# Side-chain recognition between a minibinder and calmodulin-like protein 5

The target is calmodulin-like protein 5: MAEQLSEEQVAEFKMAFDSVDKNRDGVVNMEELGAVMRALDQAPSEAMLKEFISQMDTDGDSAINFQEFLVAMAKMKALGGKGHLREAFRAFDLDGNGRISVDELKQATAKLGVTLSLEELDVMIREADVDQDGQVDYEEFLHILAQK

The starting design is a 93-residue minibinder: SPNPNLTLEEQAKELFYEIIRMLAGDGRDKAEKIEEILEELEKRKELSERARRMVRKMKIVAKAIKEAKLEEYPPKLFLLKVMKRRLERLLAQ

Predicted complex (target, then binder):
């Protein structure tokens, strides 16, 4: 996780973290985390901050240390790049051919306890499939994720 | 969501913030809003049986997004959006 951040990025994050760790106890609460993220030119909502903390706060005291913050920032940078979305696409692409088929969509929905008929799945694929080859490629996957 | 009247830079910025919101839990907020809309739709008398079945299935997926870990959001959100597009077509008929 930390391997995905440069030494310069880690130093920048440390400076931001230290600037809001007012009592120098090595942890920040949700208010301080918001300040750190704004110092890094992010604009988090309160809901984003709560979720961010809830996923990292292993001891339930609603505060995070720098190591936890660094792991989360590495995740955000990796997830904001092509790597995260490419990995999410690969979760569907079971045979590794670079496309999502009707069968792969069926398996993904079945894992969630949703049963769709082959007719429904075929229609859904055709409605998502811009180049009309009967499968969804990565560009179409990104387009669908970007829609409202 | 992207507005087609936005410049490319504005669309890229909006997409970046959408990803940040997904990671920090905004995807759960979006799924919650969608679930509320689906509950209202399910009560409509004019809803066809095929559309009603799709609404019920979409509610299951929306609930799964609300309970998911961050890395699980994009695959589940993709499914929900493909189903939403299908529902929109059913409602237009």
């Amino acid at each position: 996780m930390a391997e995905q951040l440069s030494e310069e990025q880690v130093a920048e994050f440390k400076m931001a973290f230290d600037s809001v760790d007012k009592n120098r106890d090595g942890v920040v609460n949700m208010e301080e985390l918001g300040a750190v993220m704004r110092a890094l030119d992010q604009a988090p909502s309160e809901a984003m901050l709560k979720e961010f903390i809830s996923q990292m706060d292993t001891d339930g005291d609603s505060a995070i240390n720098f190591q936890e913050f660094l792991v989360a920032m590495a995740k955000m940078k990796a997830l904001g790049g092509k790597g995260h979305l490419r990995e999410a696409f690969r979760a569907f692409d079971l045979d590794g051919n670079g496309r999502i088929s009707v069968d792969e969509l069926k398996q993904a929905t079945a894992k969630l306890g949703v049963t769709l008929s082959l007719e429904e799945l075929d229609v859904m694929i055709r409605e998502a499939d811009v180049d009309q080859d009967g499968q969804v490629d990565y560009e179409e996957f990104l387009h669908i994720l970007a829609q409202k | 969501s992207p507005n087609p009247n936005l410049t490319l830079e504005e669309q890229a910025k909006e997409l970046f913030y959408e990803i940040i919101r997904m990671l920090a839990g905004d995807g759960r907020d979006k799924a919650e809003k969608i679930e509320e809309i689906l509950e209202e739709l399910e009560k409509r008398k004019e809803l066809s049986e095929r559309a009603r079945r799709m609404v019920r299935k979409m509610k299951i997926v929306a609930k799964a997004i609300k309970e998911a870990k961050l890395e699980e959001y994009p695959p589940k959100l993709f499914l929900l959006k493909v189903m939403k597009r299908r529902l929109e077509r059913l409602l237009a008929q």

## The site

The binder lays helix 4 against a hydrophobic pocket lined by target Phe92, Ile100, Leu105, Val136, Phe141, Ile144 and Leu145. Binder helix 3 runs beside the target loop from Val114 to Leu116, while target Glu51, Glu120 and Glu127 offer negative charge around the edges.

All structures and outcomes here are computed, and none has been checked by experiment. Each mutant is built on, and compared with, the best design so far.

## Y17M and K84G

Y17M replaces binder Tyr17, which has no regular partner, and K84G removes a lysine that hydrogen-bonds to the backbone of target Lys148. Computed binding stays about level, and neither edit is kept. The binder shifts, with Met17 grazing target Lys148 and Gly84 out of contact, so the hydrogen bond appears dispensable.

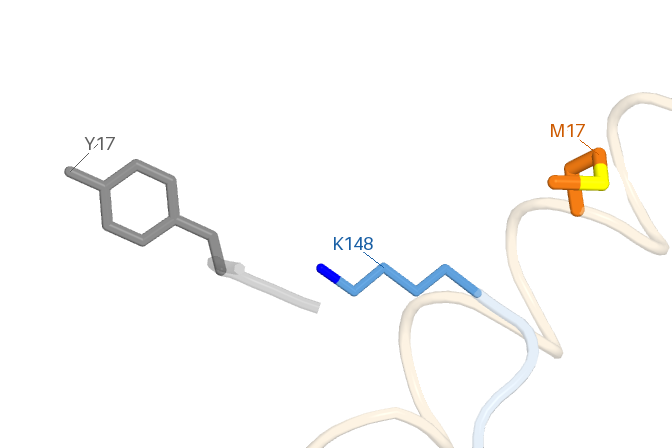
Y17M near target Lys148, with the old binder overlaid on the new pose (old side chain gray, new orange, target blue). Here and below, any dashes link polar atoms that lie close in one sampled model; some don't hold up in repeat predictions, and the text doesn't count them.

## R28Y and K84Y

Tyrosines replace binder Arg28, which forms a salt bridge with target Glu51, and binder Lys84, which bonds to the target backbone. The pair is predicted to impair binding and is dropped. The mutant cannot be placed reliably. Since position 84 tolerated glycine, the lost salt bridge or the bulk of Tyr84 may be responsible.

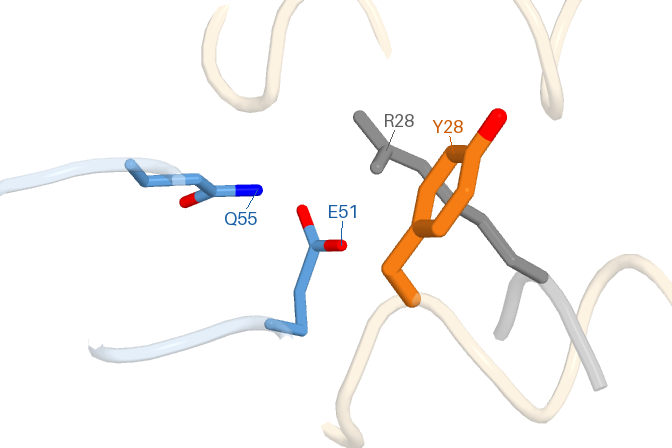
R28Y near target Glu51 and Gln55, overlaid on the earlier pose.

## M54R, V61W and V82S

Binder Met54 skims target Leu116, Glu120 and Met124; binder Val61 rests on target Leu112, and binder Val82 on target Met124 and Ile144. With M54R, V61W and V82S, the modelled interaction gets weaker and its geometry becomes uncertain. Added charge, bulk or polarity could each disturb this largely nonpolar surface, and all three edits are discarded.

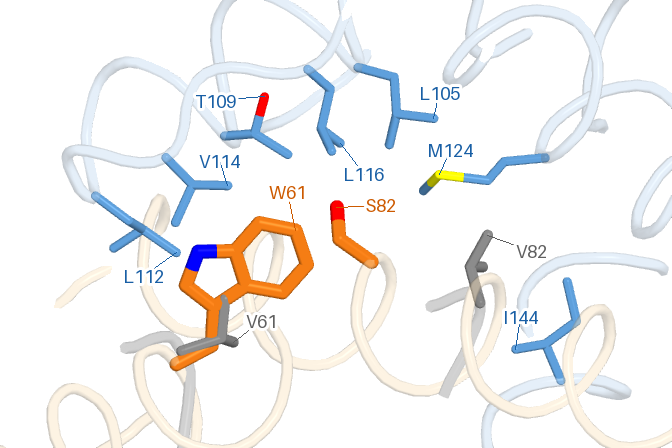
V61W and V82S on the earlier pose, near target Leu112, Met124 and Ile144.

## P2L and L70S

P2L alters a binder loop residue with no lasting target contact, and L70S shortens a leucine lying against target Gln55. Computed binding goes down, so the starting design stands. Without a dependable structure, the cause remains unclear.

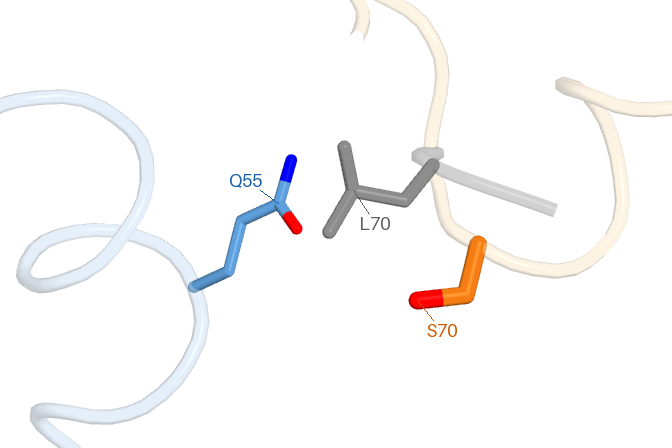
L70S beside target Gln55, overlaid on the earlier pose.

## L23P, A24G and L70P

These edits replace binder Leu23, Ala24 and Leu70, which touch target Met76, Met48 and Gln55, respectively. Predicted binding is essentially unchanged, and the edits are not retained. In a shifted pose, both prolines are out of contact and Gly24 brushes target Leu85. The Gln55 contact thus seems optional, and its loss alone is unlikely to explain the preceding mutant.

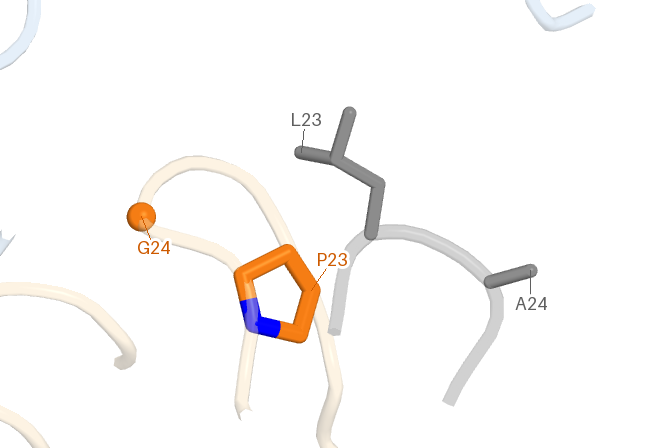
L23P and A24G, with the old binder overlaid on the new pose.

## K57N and L79I

K57N changes a binder lysine that lies against target Val114 and Leu116, hydrogen-bonds to the Thr115 backbone and pairs with Glu120. L79I reshapes a leucine that meets target Phe92, Leu105, Ala108 and Thr109. Computed binding goes up sharply, and this mutant becomes the best design so far.

Binder Asn57 keeps the loop contacts without the salt bridge, and Ile79 keeps all its partners except target Leu105. Elsewhere, binder Ile19 reaches target Met76, and binder Phe78 leaves target Leu145. A shorter polar side chain may settle against the loop at less entropic cost, or isoleucine may fit better. The contacts do not explain so large a gain, and neither edit can be credited alone.

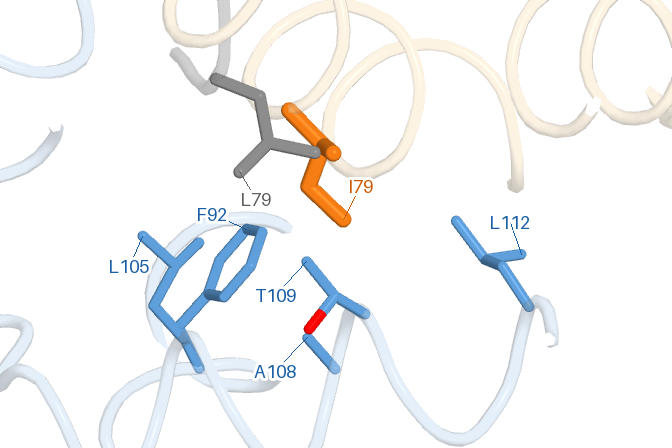
L79I among target Phe92, Leu105, Ala108, Thr109 and Leu112.

## L8F, G25S and F78Q

L8F enlarges a binder residue now touching target Glu12 and Met15, and G25S alters an unengaged loop glycine. F78Q replaces the ring seated among target Phe92, Ile100, Val136, Phe141 and Ile144. The modelled interaction gets much weaker, and the mutant is set aside. No trustworthy pose emerges, but a polar amide in the hydrophobic pocket is the likeliest cause.

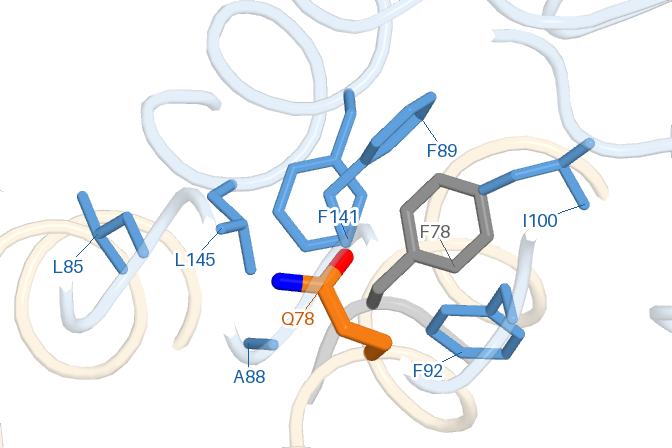
F78Q on the earlier pose, near target Phe92, Ile100 and Phe141.

## K13Q and V82L

K13Q neutralizes binder Lys13, which has no stable partner, while V82L lengthens a side chain touching target Met124 and Ile144. Together they are predicted to improve binding, and both are carried forward.

Binder Gln13 remains unengaged, whereas Leu82 keeps target Ile144 and trades Met124 for Leu105. As the pose adjusts, binder Ile20 meets target Met48, and binder Ile19, Ile60 and Arg85 each give up packing. Leucine's longer reach into the pocket plausibly explains the gain, although it is not tested alone.

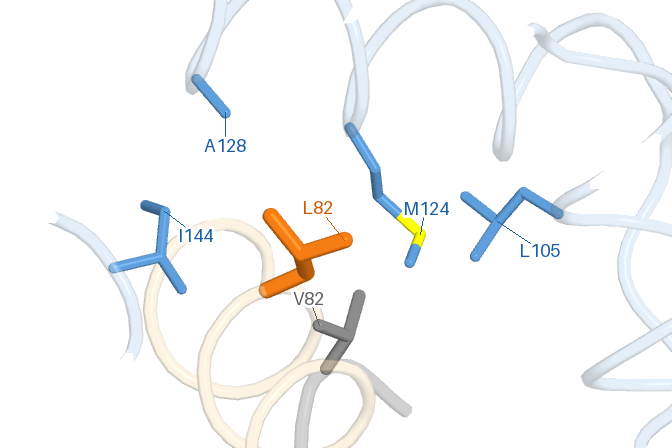
V82L among target Leu105, Met124, Ala128 and Ile144.

## R50P, F78V and R85S

Binder Arg50 grazes target Glu119, binder Phe78 fills the pocket, and binder Arg85 touches target Ile144 and bonds to the Glu127 backbone. With R50P, F78V and R85S, computed binding goes down steeply, and none is kept.

In the shifted complex, binder Val78 contacts target Phe141, Ile144 and Leu145 but misses Phe92, Ile100 and Val136. Binder Pro50 and Ser85 have no steady partners. An underfilled pocket probably matters, though the lost hydrogen bond and a proline in helix 3 may contribute.

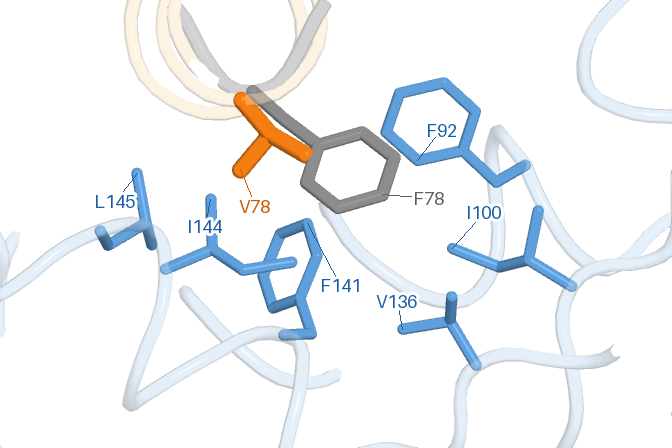
F78V with target Phe92, Ile100, Val136, Phe141, Ile144 and Leu145.

## Q13K, R21L and K81M

Q13K restores a noncontacting lysine, and R21L replaces an arginine that skims target Ser45. K81M alters a lysine that lies along target Ile144 and Leu145 and bonds to the backbone of Leu145 and Gln147. The modelled interaction gets weaker, and the edits are dropped.

Binder Met81 retains only target Ile144, and the repositioned binder loses packing at Ile20 and Leu77. Methionine resembles lysine's hydrocarbon stem but lacks its hydrogen-bonding tip, a likely reason for the decline.

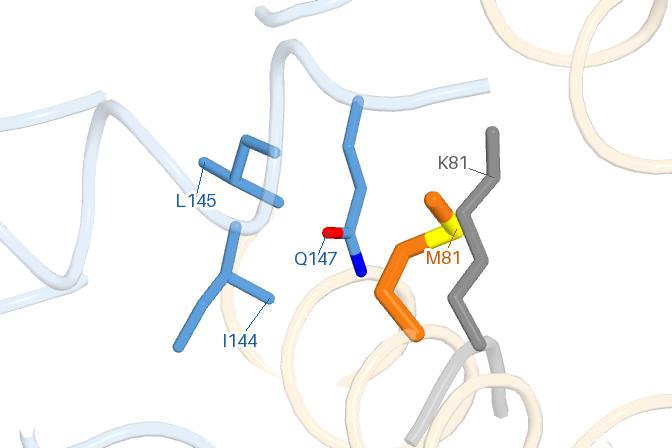
K81M near target Ile144, Leu145 and Gln147, with the old binder overlaid on the new pose.

## R21L and R89K

R21L again replaces the arginine near target Ser45, and R89K changes one that forms a salt bridge with target Glu127. Computed binding holds roughly steady, so neither is adopted. The pose moves, and binder Leu21 meets target Gln42, Met73 and Met76. Binder Lys89 touches target Glu127 without the bridge, and binder Leu82 leaves target Ile144. Gains and losses may cancel.

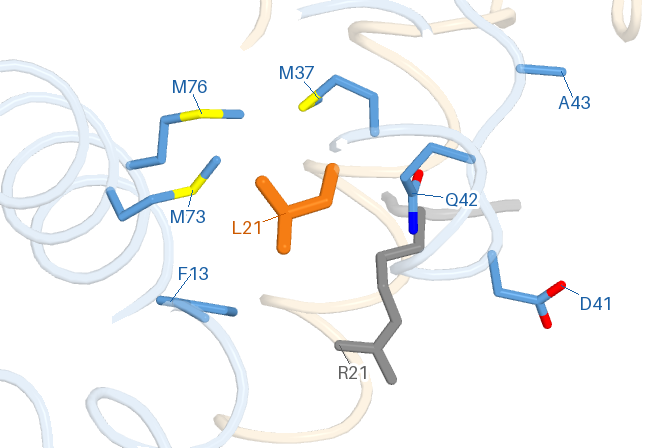
R21L near target Gln42, Met73 and Met76.

## V61F, L70Y and F78M

V61F enlarges a valine lightly touching target Leu112 and Val114, L70Y changes a now unengaged leucine, and F78M replaces the pocket ring. The combination is predicted to impair binding severely and is rejected. Its placement is unresolved. Flexible methionine may fill the pocket less well than phenylalanine, or the new aromatic residues may crowd the interface.

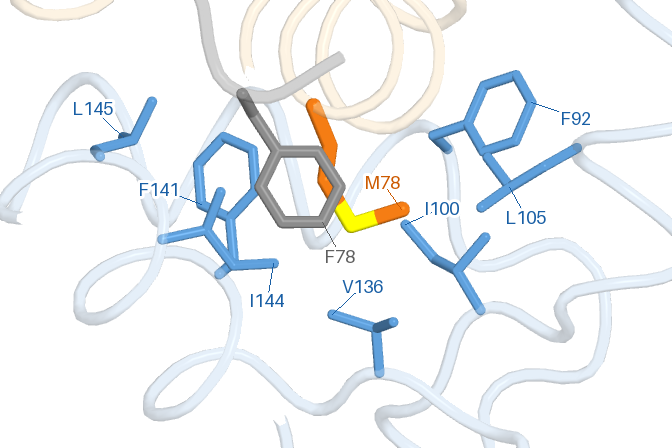
F78M among target Phe92, Ile100, Val136 and Phe141.

## R21L and A24G

Here R21L, at the arginine brushing target Ser45, accompanies A24G, at an alanine currently out of contact. The modelled interaction is about as strong as before, and the best design so far stands. The binder shifts and neither new residue engages the target, suggesting that the earlier Leu21 contacts depend on the pose.

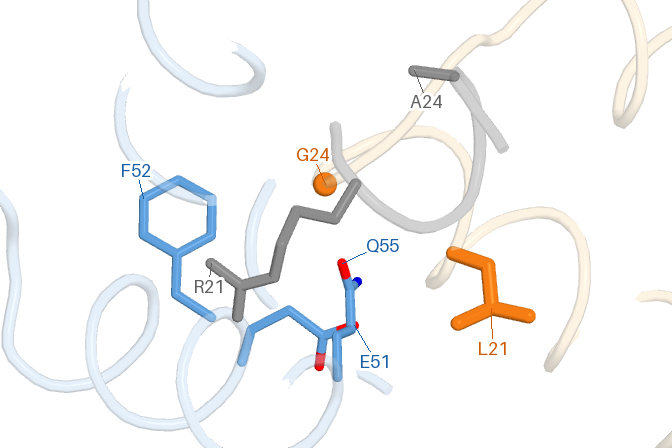
R21L and A24G with target Glu51, Phe52 and Gln55, the old binder overlaid on the new pose.

## R21Y and R85K

R21Y replaces the same arginine near target Ser45, while R85K changes the one engaging target Ile144 and the Glu127 backbone. Predicted binding hardly moves, and neither edit is kept. Binder Tyr21 lies against target Met48 and Met76, as binder Ile20 loses its own contact there. Binder Lys85 preserves the backbone hydrogen bond, which may explain why it is tolerated.

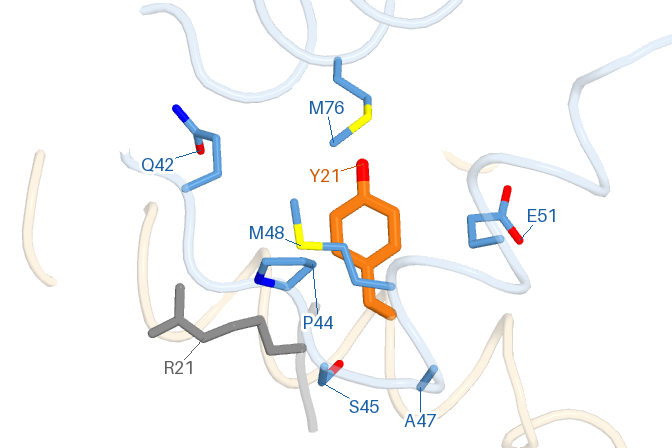
R21Y near target Ser45, Met48 and Met76.

## I19L and N57L

I19L alters a residue just reaching target Leu145. N57L replaces the asparagine that contacts target Val114 and Leu116 and bonds to the Thr115 backbone. Computed binding goes down markedly, and the pair is discarded. No reliable structure results, but leucine's side chain cannot donate a hydrogen bond as lysine and asparagine can, making position 57 the likelier cause.

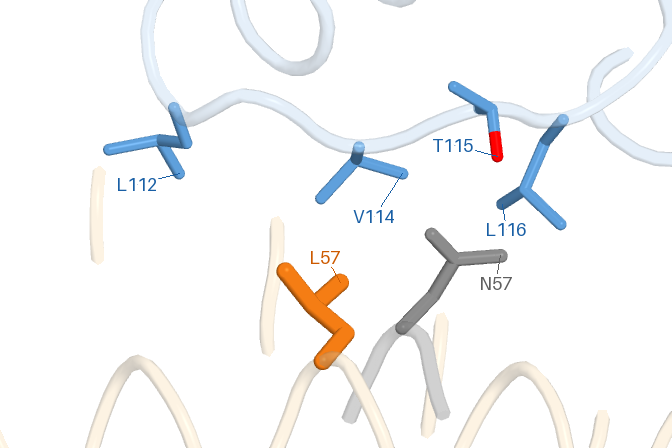
N57L on the earlier pose, beside target Leu112, Val114, Thr115 and Leu116.

## I20D, L23P and A24V

I20D puts a charge in place of an isoleucine touching target Met48, while L23P and A24V change loop residues presently without partners. The modelled interaction gets stronger, and all three edits are kept.

In a new pose, binder Asp20 rests against target Lys148, and binder Val24 against target Leu85 and Leu145. Binder Pro23 stays out of contact. Binder Arg28 regains its bridge to target Glu51, while binder Ile79 loses target Ala108. Added nonpolar packing and nearby opposite charges may both help, but their shares cannot be separated.

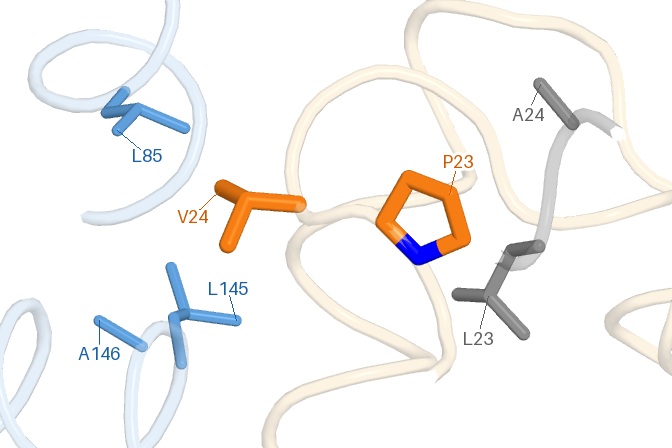
A24V and L23P near target Leu85, Leu145 and Ala146, with the old binder overlaid on the new pose.

## The resulting design

The best design overall carries K13Q, I20D, L23P, A24V, K57N, L79I and V82L: SPNPNLTLEEQAQELFYEIDRMPVGDGRDKAEKIEEILEELEKRKELSERARRMVRNMKIVAKAIKEAKLEEYPPKLFILKLMKRRLERLLAQ

Its predicted binding is far stronger than the starting design's, and its interface is modelled with confidence.

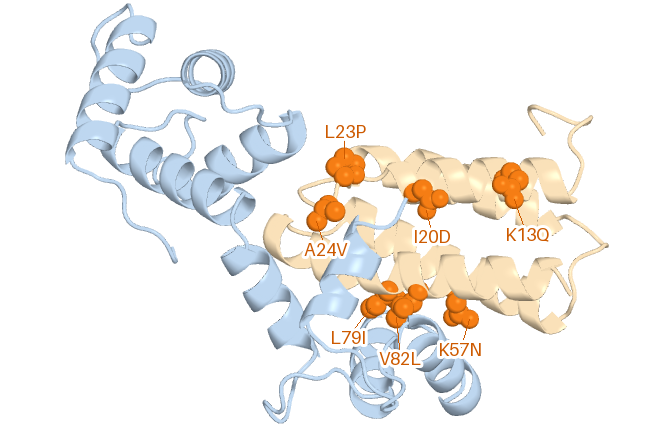
The final complex, with the target pale blue, the binder pale orange and side chains that differ from the start as orange spheres.

## What this target wants from a binder

Because every mutant combines edits, the preferences at single positions are inferred. The predictions favor a hydrophobic face on binder helix 4, with phenylalanine at 78 filling the pocket, supported by isoleucine at 79 and leucine at 82. Basic residues border this face: binder Lys81 and a basic side chain at 85 bond to the target backbone, while binder Arg86 and Arg89 pair with target Glu127.

They also favor a compact hydrogen-bond donor at binder position 57, and Asp20, Pro23 and Val24 as a set. Binder position 21 appears permissive. The edits to avoid, on these predictions, are those that put a small, polar or flexible residue at 78 or remove the hydrogen-bonding group at 57 or 81. Large aromatics at 61 and serine at 82 are also suspect.